# A minibinder for an aminoglycoside-2''-adenylyltransferase

The target is an aminoglycoside-2''-adenylyltransferase from Actinomycetota, one of the enzymes that inactivate aminoglycoside antibiotics; the chain shown may be a single domain. The structures and effects below are computed by a prediction model, not measured, and real binding may differ.

Target sequence: MAGQPISDREISQRWRTWTPAQVAERLDGVAAPWCVTAGWALHLFTDAAARDHDDIEIAVPAQRFDDVMDALPGFEWDVVGDGRIWPFPVEHANHFQTWLREPTTGIYRLDVFREPSADNQWVCRRDGRIRLPYNELIRHTDDGIPYVIPEVALLFKAKHSRQKDQLDFDNVVPALGESRRDRLAGWLSLVHPGHPWIDRLATGSH

The site mixes charge with exposed rings. Asp8 and Arg9 lie at one edge, Asp82 at another, and Phe96 and Arg126 near the middle. A basic stretch runs from Lys157 to Asp165, with His192 to Pro196 alongside. The binder, a 78-residue minibinder, meets this surface with an early loop (residues 5 to 8), a second loop (28 to 38), helix 2 (42 to 56) and the start of helix 3 (60 onward).

Starting binder, the first baseline: KKFNKYFLDEEDLEFLKEYFEENPEDFPEFAGEDVSEYSLEEIYDIAYRRGRNYDDDPGPTAQAFKKAFEELEEKYEQ

Backbone model:
Amino acid sequence: MAGQPISDREISQRWRTWTPAQVAERLDGVAAPWCVTAGWALHLFTDAAARDHDDIEIAVPAQRFDDVMDALPGFEWDVVGDGRIWPFPVEHANHFQTWLREPTTGIYRLDVFREPSADNQWVCRRDGRIRLPYNELIRHTDDGIPYVIPEVALLFKAKHSRQKDQLDFDNVVPALGESRRDRLAGWLSLVHPGHPWIDRLATGSH
Amino acid sequence: KKFNKYFLDEEDLEFLKEYFEENPEDFPEFAGEDVSEYSLEEIYDIAYRRGRNYDDDPGPTAQAFKKAFEELEEKYEQ
């Protein structure tokens, strides 16, 4: 089945994203190790004021995606990749991104990344040499919202860093402890050698 | 001037915008739209979002973005 192209401007019109708190309420009781990722994870780490304007992204082990779908009955799911969409489960083996859609309005609420895992460890989709036990990958806010550790969120932002990704880095780095700074620097040296962030992390600016 | 693959400047974005205009069959996210009407900020967001994924989530469109970035880099080697 050929995927339907989706333009950047159509995407912008169809998103009315949930907040991390709304997602955590809806996924209450899900045992799969899901977590908030991307920009929201960085906001949660710095305890910055929650903003309803950022699109919500979560990750879950691909083998546990059914647990997330079962917790959100009455919605539809689209596989997204390579500028196209398919109704889940079409093409799910080839693409890791999945959007939750309200069937009556066509509005997208949640972006779910179905990620690789092995031996109960998270496996970085960017470089499979990077792996972590889920209890090391996931932090929780005081009210129990699970989110990915900031060095993972920043690693994914490093590949093609926009000005807003640089702002995220600049805001988060002062809050990183030495071990998180060292881990991120090591990962960047492995995955993105020569990246300008490596020197920033190595100077010891706290 | 050296190519910085991690941070594209305005001249780089103008190159990519022209590339997308000249190759509309390779970029379905512009189907039915006039790329000349896109701002460089919009081109920046699209190029980074899609280009960021060409190694992680490969496909014909991801390969087209990878080729566009390779041609941009070749411009600096001349």

## Helix 2 and the early loop, facing Arg162

The first candidate carried one swap, tyrosine 44 to glutamate, on helix 2. It was predicted to stabilize the complex strongly and became the baseline. Tyrosine 44 had packed on the target's Arg162, and its side chain had hydrogen-bonded to the backbone of Ser161 and Gln163. Glutamate kept the packing and the Gln163 bond but lost the one to Ser161. A likely reason for the gain is its negative charge beside a basic arginine.

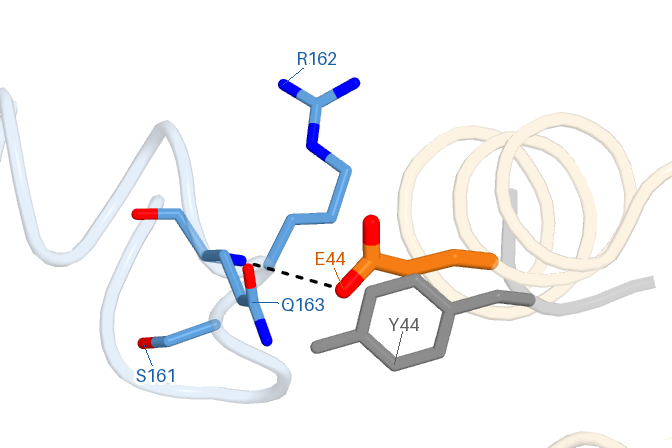
Tyrosine 44 to glutamate beside the target's Ser161, Arg162 and Gln163, with the old side chain gray, the new one orange and the target blue. Each close-up shows one of several predicted models, with close polar atoms joined by dashes; some don't hold up in repeat predictions, and the text doesn't count them.

The next candidate combined phenylalanine 7 to glutamine, glutamate 29 to threonine, tyrosine 48 to leucine and aspartate 55 to tyrosine. It was predicted to destabilize the complex strongly, so the baseline stayed. Phenylalanine 7 had packed among the target's Ser161, Gln166, His195, Pro196 and Trp197, tyrosine 48 had packed on Arg162, and aspartate 55 had paired with Lys159. The model could not place the new version reliably, so its contacts can't be read. Losing an aromatic ring and an acid may have contributed, but no single swap can be blamed.

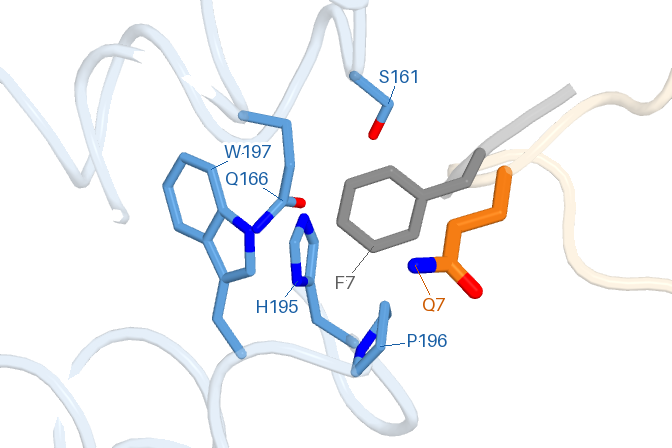
Phenylalanine 7 to glutamine near the target's Ser161, Gln166, His195, Pro196 and Trp197.

## The Asp82 and Asp8 edges

Proline 60 to arginine, at the start of helix 3, was predicted to destabilize the complex, and the baseline was kept. Proline had made only slight contact with the target's Asp82, whereas arginine 60 gained a backbone hydrogen bond to it. Elsewhere, the binder's arginine 52 lost side-chain bonds to the backbone of Lys157 and His160, which may explain the poorer prediction.

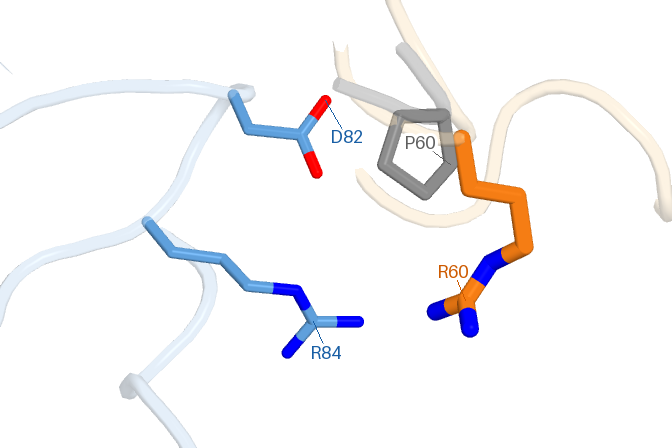
Proline 60 to arginine near the target's Asp82 and Arg84.

Glutamate 29 to methionine, in the second loop, was predicted to leave the stability of the complex essentially unchanged, and the baseline was not replaced. Glutamate 29 had shared a backbone-to-backbone hydrogen bond with the target's Asp8. Methionine lost it and only grazed Ile6, Ser7 and Asp8, while the binder's glutamate 37 gained a backbone bond to Arg9. These changes may roughly cancel.

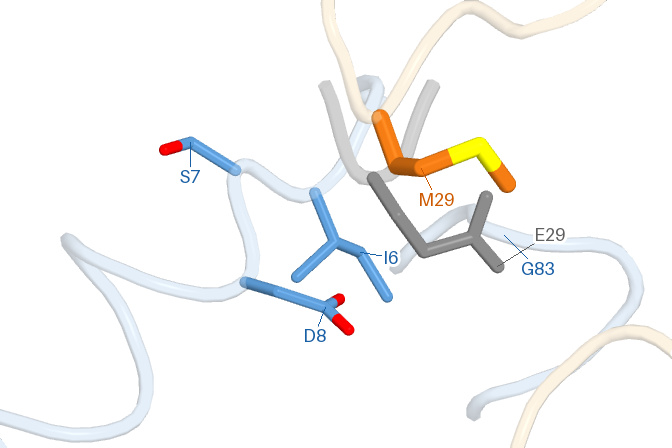
Glutamate 29 to methionine near the target's Ile6, Ser7, Asp8 and Gly83.

## The Phe96 and Arg126 patch

This candidate paired aspartate 56 to glutamate, at the end of helix 2, with threonine 61 to alanine on helix 3. Together they were predicted to stabilize the complex, and the pair joined the baseline. Aspartate 56 had packed on the target's Phe96 and formed salt bridges with Arg125 and Arg126. Glutamate packed on all three and bridged Arg126 and Lys159. Alanine 61 gave up threonine's side-chain hydrogen bonds to Asp82 but kept the backbone bond and the packing. The longer acid's reach to Lys159 may have helped, though the two swaps were never separated.

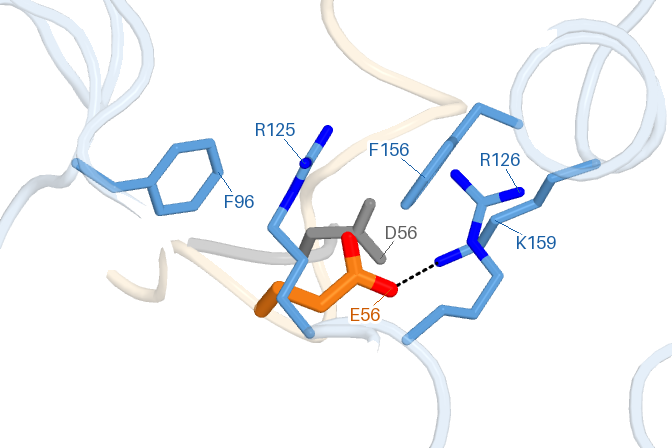
Aspartate 56 to glutamate near the target's Phe96, Arg125, Arg126, Phe156 and Lys159.

Four swaps came next: glutamate 29 to alanine, aspartate 45 to glycine, arginine 52 to asparagine and glutamate 56 to tyrosine. The set was predicted to destabilize the complex strongly, and the baseline held. Aspartate 45 had bridged the target's Arg162 and Lys164, and glutamate 56 had bridged Arg126 and Lys159. No dependable placement emerged for the new side chains. Removing two acids that faced basic residues is a plausible cause, but the set can't be untangled.

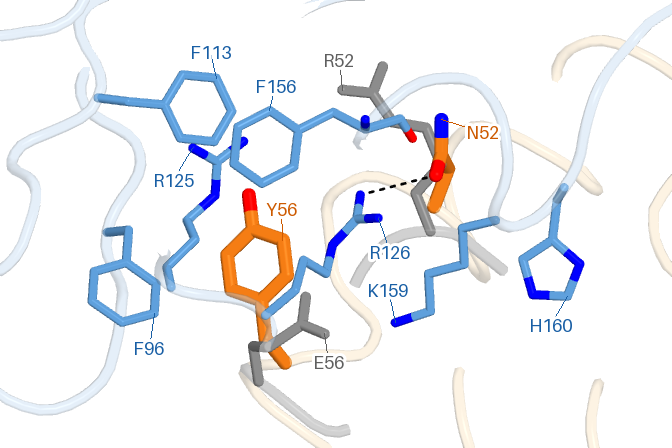
Glutamate 56 to tyrosine and arginine 52 to asparagine near the target's Phe96, Phe113, Arg125, Arg126, Phe156, Lys159 and His160.

## Loop and helix against residues 159 to 163

The following candidate brought phenylalanine 7 to aspartate, glutamate 44 to tryptophan, alanine 47 to threonine and tyrosine 48 to tryptophan. It was predicted to destabilize the complex strongly and was dropped. In the baseline, phenylalanine 7 packed on the target's Ser161, Arg162 and Gln163, glutamate 44 and tyrosine 48 lay against Arg162, and alanine 47 lightly touched His160. The model lost confidence in the arrangement. Added bulk on helix 2 may have been hard to fit, but the swaps were not tested singly.

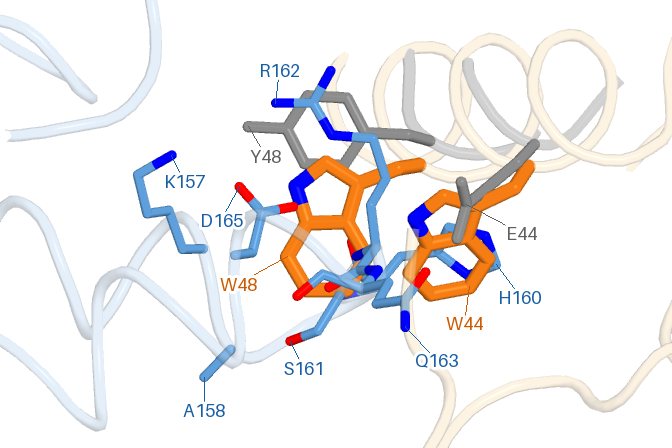
Tyrosine 48 and glutamate 44 to tryptophan, laid onto the earlier pose, near the target's Lys157, Ala158, His160, Ser161, Arg162, Gln163 and Asp165.

Another candidate joined tyrosine 6 to threonine, phenylalanine 7 to isoleucine, isoleucine 46 to leucine and proline 60 to aspartate. It was predicted to destabilize the complex strongly, leaving the baseline in place. Tyrosine 6 had packed on the target's Lys159, His192 and His195 and bonded through its side chain to the backbone of His192 and Pro193. Threonine kept only the backbone pairing with Ser161 and some packing on His195 and Pro196. Isoleucine 7 left Ser161 and Arg162, and leucine 46 hardly met Asp8. Lost aromatic surface is a reasonable suspect, though shared among several swaps.

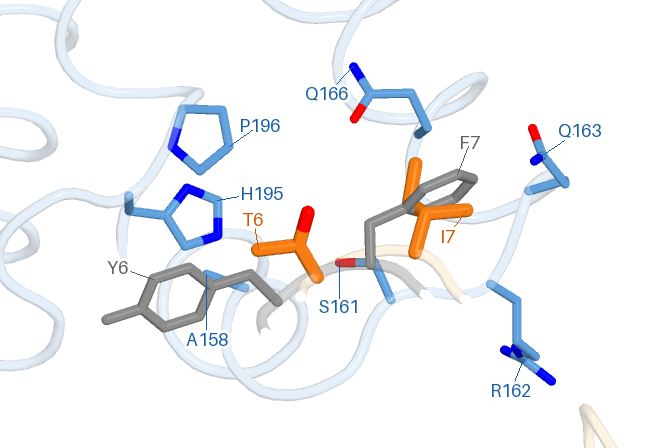
Tyrosine 6 to threonine and phenylalanine 7 to isoleucine near the target's Ala158, Ser161, Arg162, Gln163, Gln166, His195 and Pro196.

## Around His95 and Gly83

Glutamate 29 to arginine was combined with aspartate 57 to tyrosine, in the loop after helix 2. The pair was predicted to destabilize the complex strongly and was not carried forward. Arginine 29 kept its backbone pairing with the target's Asp8 and added packing on Ile11 and Gly83. Tyrosine 57 lost aspartate's hydrogen bond to His95 and packed on Asn94 and Phe96 instead. That lost polar contact may matter, as may the loss of tyrosine 6's bonds to the backbone of His192 and Pro193.

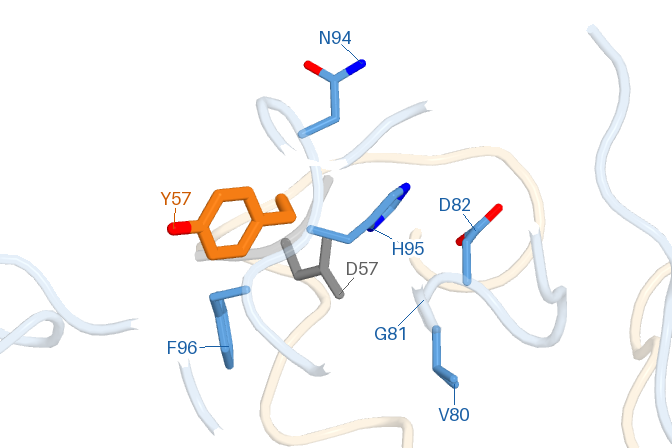
Aspartate 57 to tyrosine near the target's Val80, Gly81, Asp82, Asn94, His95 and Phe96.

Proline 60 to isoleucine was predicted to destabilize the complex, and the baseline remained. Isoleucine, like arginine before it, gained a backbone hydrogen bond to the target's Asp82. Meanwhile proline 28 stopped packing on Gly83 and glutamate 29 lost its backbone pairing with Asp8. These losses fit the result, but the contacts don't show why position 60 would cause them.

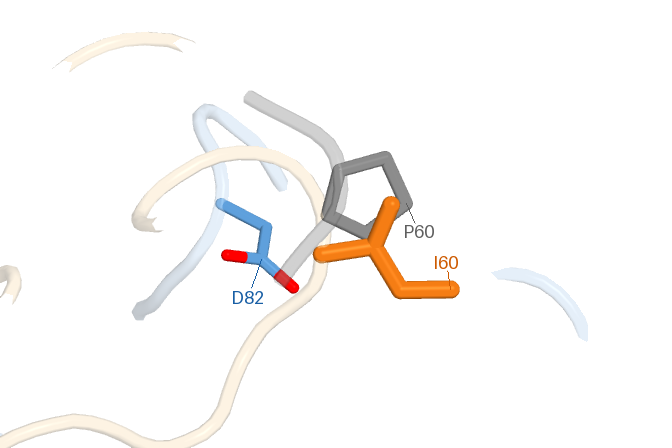
Proline 60 to isoleucine near the target's Asp82.

## Tyrosine 6 and the helix faces

Tyrosine 6 to aspartate, tyrosine 38 to phenylalanine, aspartate 45 to glutamate and alanine 61 to glutamate were made together. The prediction was strong destabilization of the complex, so nothing changed in the baseline. Aspartate 6 still packed on the target's Lys159 and His192, but no longer on His195. Phenylalanine 38 lost its hold on Arg9, while glutamate 45 kept both salt bridges, to Arg162 and Lys164. Glutamate 61 bridged Arg84 but sat near Asp82, and that repulsion between like charges may be part of the cost.

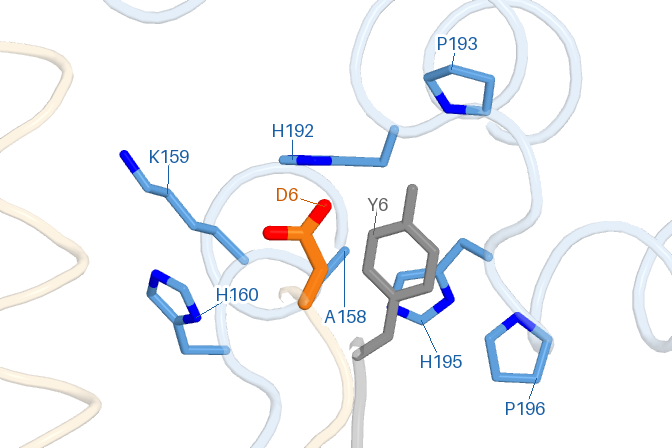
Tyrosine 6 to aspartate near the target's Ala158, Lys159, His160, His192, Pro193, His195 and Pro196.

A further set comprised leucine 8 to glutamate, proline 28 to glutamate, alanine 47 to leucine and glutamate 56 to glutamine. It was predicted to destabilize the complex strongly and was set aside. Proline 28 had packed on the target's Gly83, and glutamate 56 had bridged Arg126 and Lys159; leucine 8 and alanine 47 had made only light contact. The new interface was not resolved with any certainty. Glutamine 56 has no charge to offer those basic residues, which may be one factor among four.

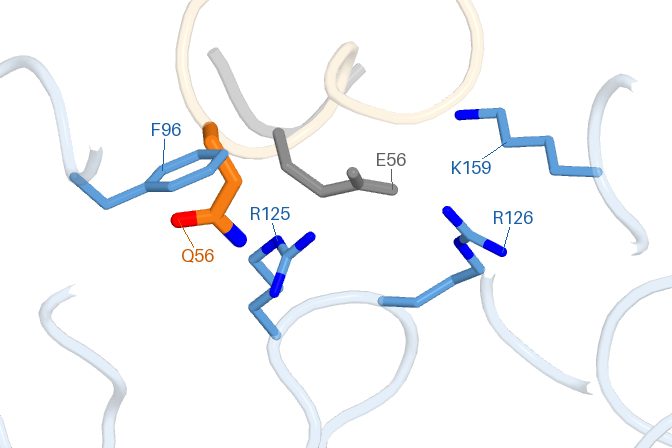
Glutamate 56 to glutamine, laid onto the earlier pose, near the target's Phe96, Arg125, Arg126 and Lys159.

## The end of helix 2

Here arginine 50 became histidine, arginine 52 asparagine, asparagine 53 isoleucine and aspartate 57 glutamate. The four swaps were predicted to stabilize the complex and formed the new baseline. Histidine 50 gave up arginine's salt bridge with the target's Asp82. Asparagine 52 kept a backbone bond to Arg126, and its side chain added bonds to Arg126 and to the backbone of Lys159 and His160. Isoleucine 53 packed on Phe113 as well as Phe96, and glutamate 57 bonded to the backbone of His95. Greasy isoleucine against two rings is a likely contributor, but credit belongs to the set.

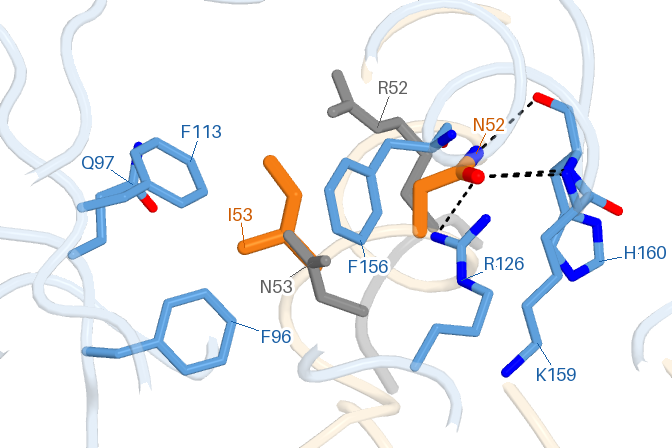
Arginine 52 to asparagine and asparagine 53 to isoleucine near the target's Phe96, Gln97, Phe113, Arg126, Phe156, Lys159 and His160.

Glutamate 29 to methionine was tried again on this new baseline. This time it was predicted to destabilize the complex, and glutamate stayed. Both side chains packed on the target's Gly83. Histidine 50 gained a hydrogen bond to Asp8, but phenylalanine 7 lost its packing on Arg162 and Gln163, which may account for the drop.

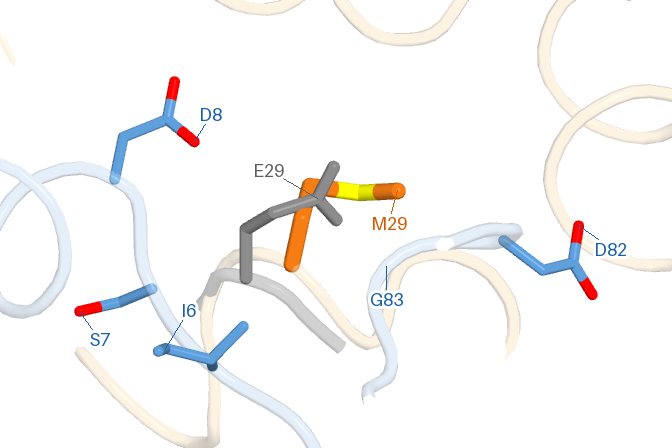
Glutamate 29 to methionine near the target's Ile6, Ser7, Asp8, Asp82 and Gly83.

Isoleucine 53 to asparagine came with tyrosine 54 to alanine. The pair was predicted to destabilize the complex, and the baseline stood. Asparagine 53 packed on the target's Phe113 but no longer on Phe96. Tyrosine 54 had covered Gly81, Asp82 and Gly83, while alanine only brushed Phe96. Less nonpolar surface probably explains the loss, without showing which swap cost more.

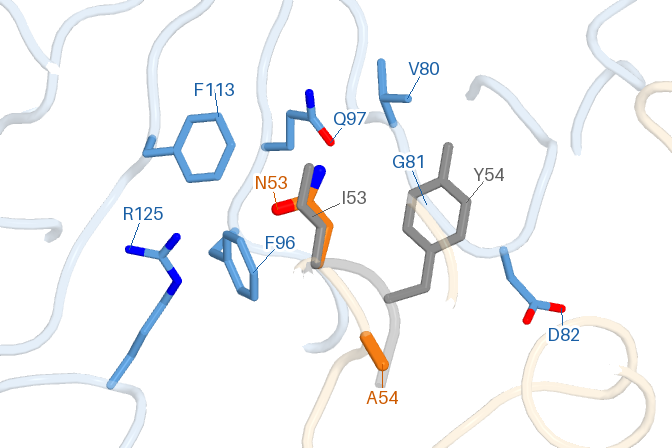
Isoleucine 53 to asparagine and tyrosine 54 to alanine near the target's Val80, Gly81, Asp82, Phe96, Gln97, Phe113 and Arg125.

## Back to Asp82 and Gly83

Alanine 61 to isoleucine, made alone, was predicted to destabilize the complex strongly, and alanine was retained. The backbone bond to the target's Asp82 and the packing there both survived. However, proline 28 came away from Gly83 and Arg84, and tyrosine 6 lost its bond to the backbone of His192. The larger side chain may crowd this spot.

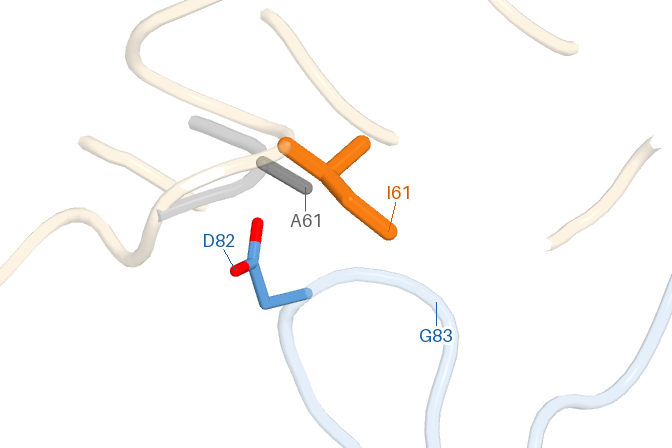
Alanine 61 to isoleucine near the target's Asp82 and Gly83.

Glutamate 29 to methionine was then joined by tyrosine 48 to alanine. The two were predicted to destabilize the complex, and the baseline was unchanged. Methionine 29 paired with the target's Asp8 through its backbone and still packed on Gly83; alanine 48 still touched Arg162. Isoleucine 53 lost Phe113 and tyrosine 54 lost Gly81. The smaller residue at 48 may offer less support, but the pair leaves that open.

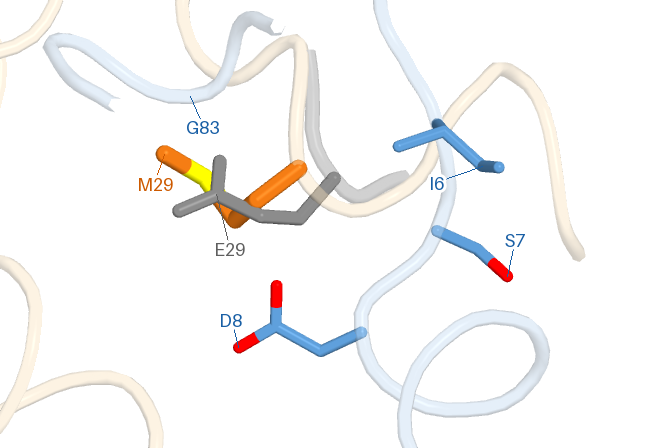
Glutamate 29 to methionine near the target's Ile6, Ser7, Asp8 and Gly83.

## The overall best

The best design was the baseline with histidine 50, asparagine 52, isoleucine 53 and glutamate 57, which also carried glutamate 44, glutamate 56 and alanine 61. It was predicted to stabilize the complex strongly relative to the starting binder.

Best binder sequence: KKFNKYFLDEEDLEFLKEYFEENPEDFPEFAGEDVSEYSLEEIEDIAYRHGNIYDEEPGPAAQAFKKAFEELEEKYEQ

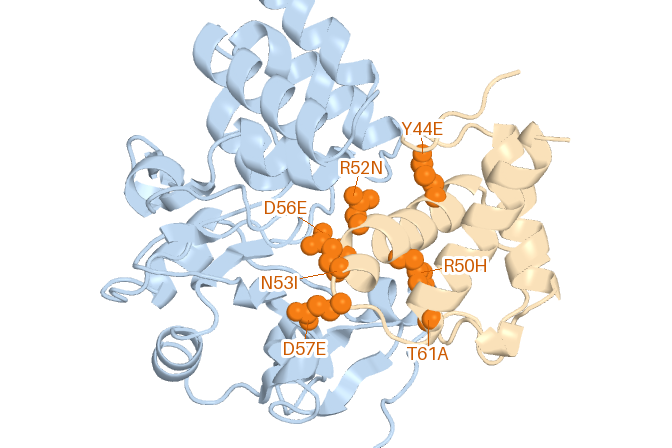
The whole final complex, with the target pale blue, the binder pale orange and the side chains that differ from the start as orange spheres.

## What this target wants from a binder

The predictions favor acids facing the basic stretch. Glutamate 44 beside the target's Arg162 has the clearest support, since it was tested alone. Glutamate 56 near Arg126, and aspartate 45 near Arg162 and Lys164, fit the same pattern, but only from combined swaps.

They also favor aromatic residues at 6 and 7, against Lys159 to Gln163 and the His192 to Pro196 stretch, and at 48 and 54. Every candidate that replaced one of these did worse, though always alongside other swaps. Isoleucine at 53 suits Phe96 and Phe113, with the same caution.

Near Asp82, position 61 should stay small: isoleucine alone was costly, and glutamate fared badly within a set. Proline 60 is best kept, because arginine and isoleucine each lost ground alone despite an added backbone bond. Glutamate 29 is a milder preference; methionine was neutral in one baseline and worse in a later one.

The things to avoid are bulk at 61, uncharged replacements for the acids at 44 and 56, and trading away the aromatic contacts. A new hydrogen bond by itself was no guarantee of a better prediction.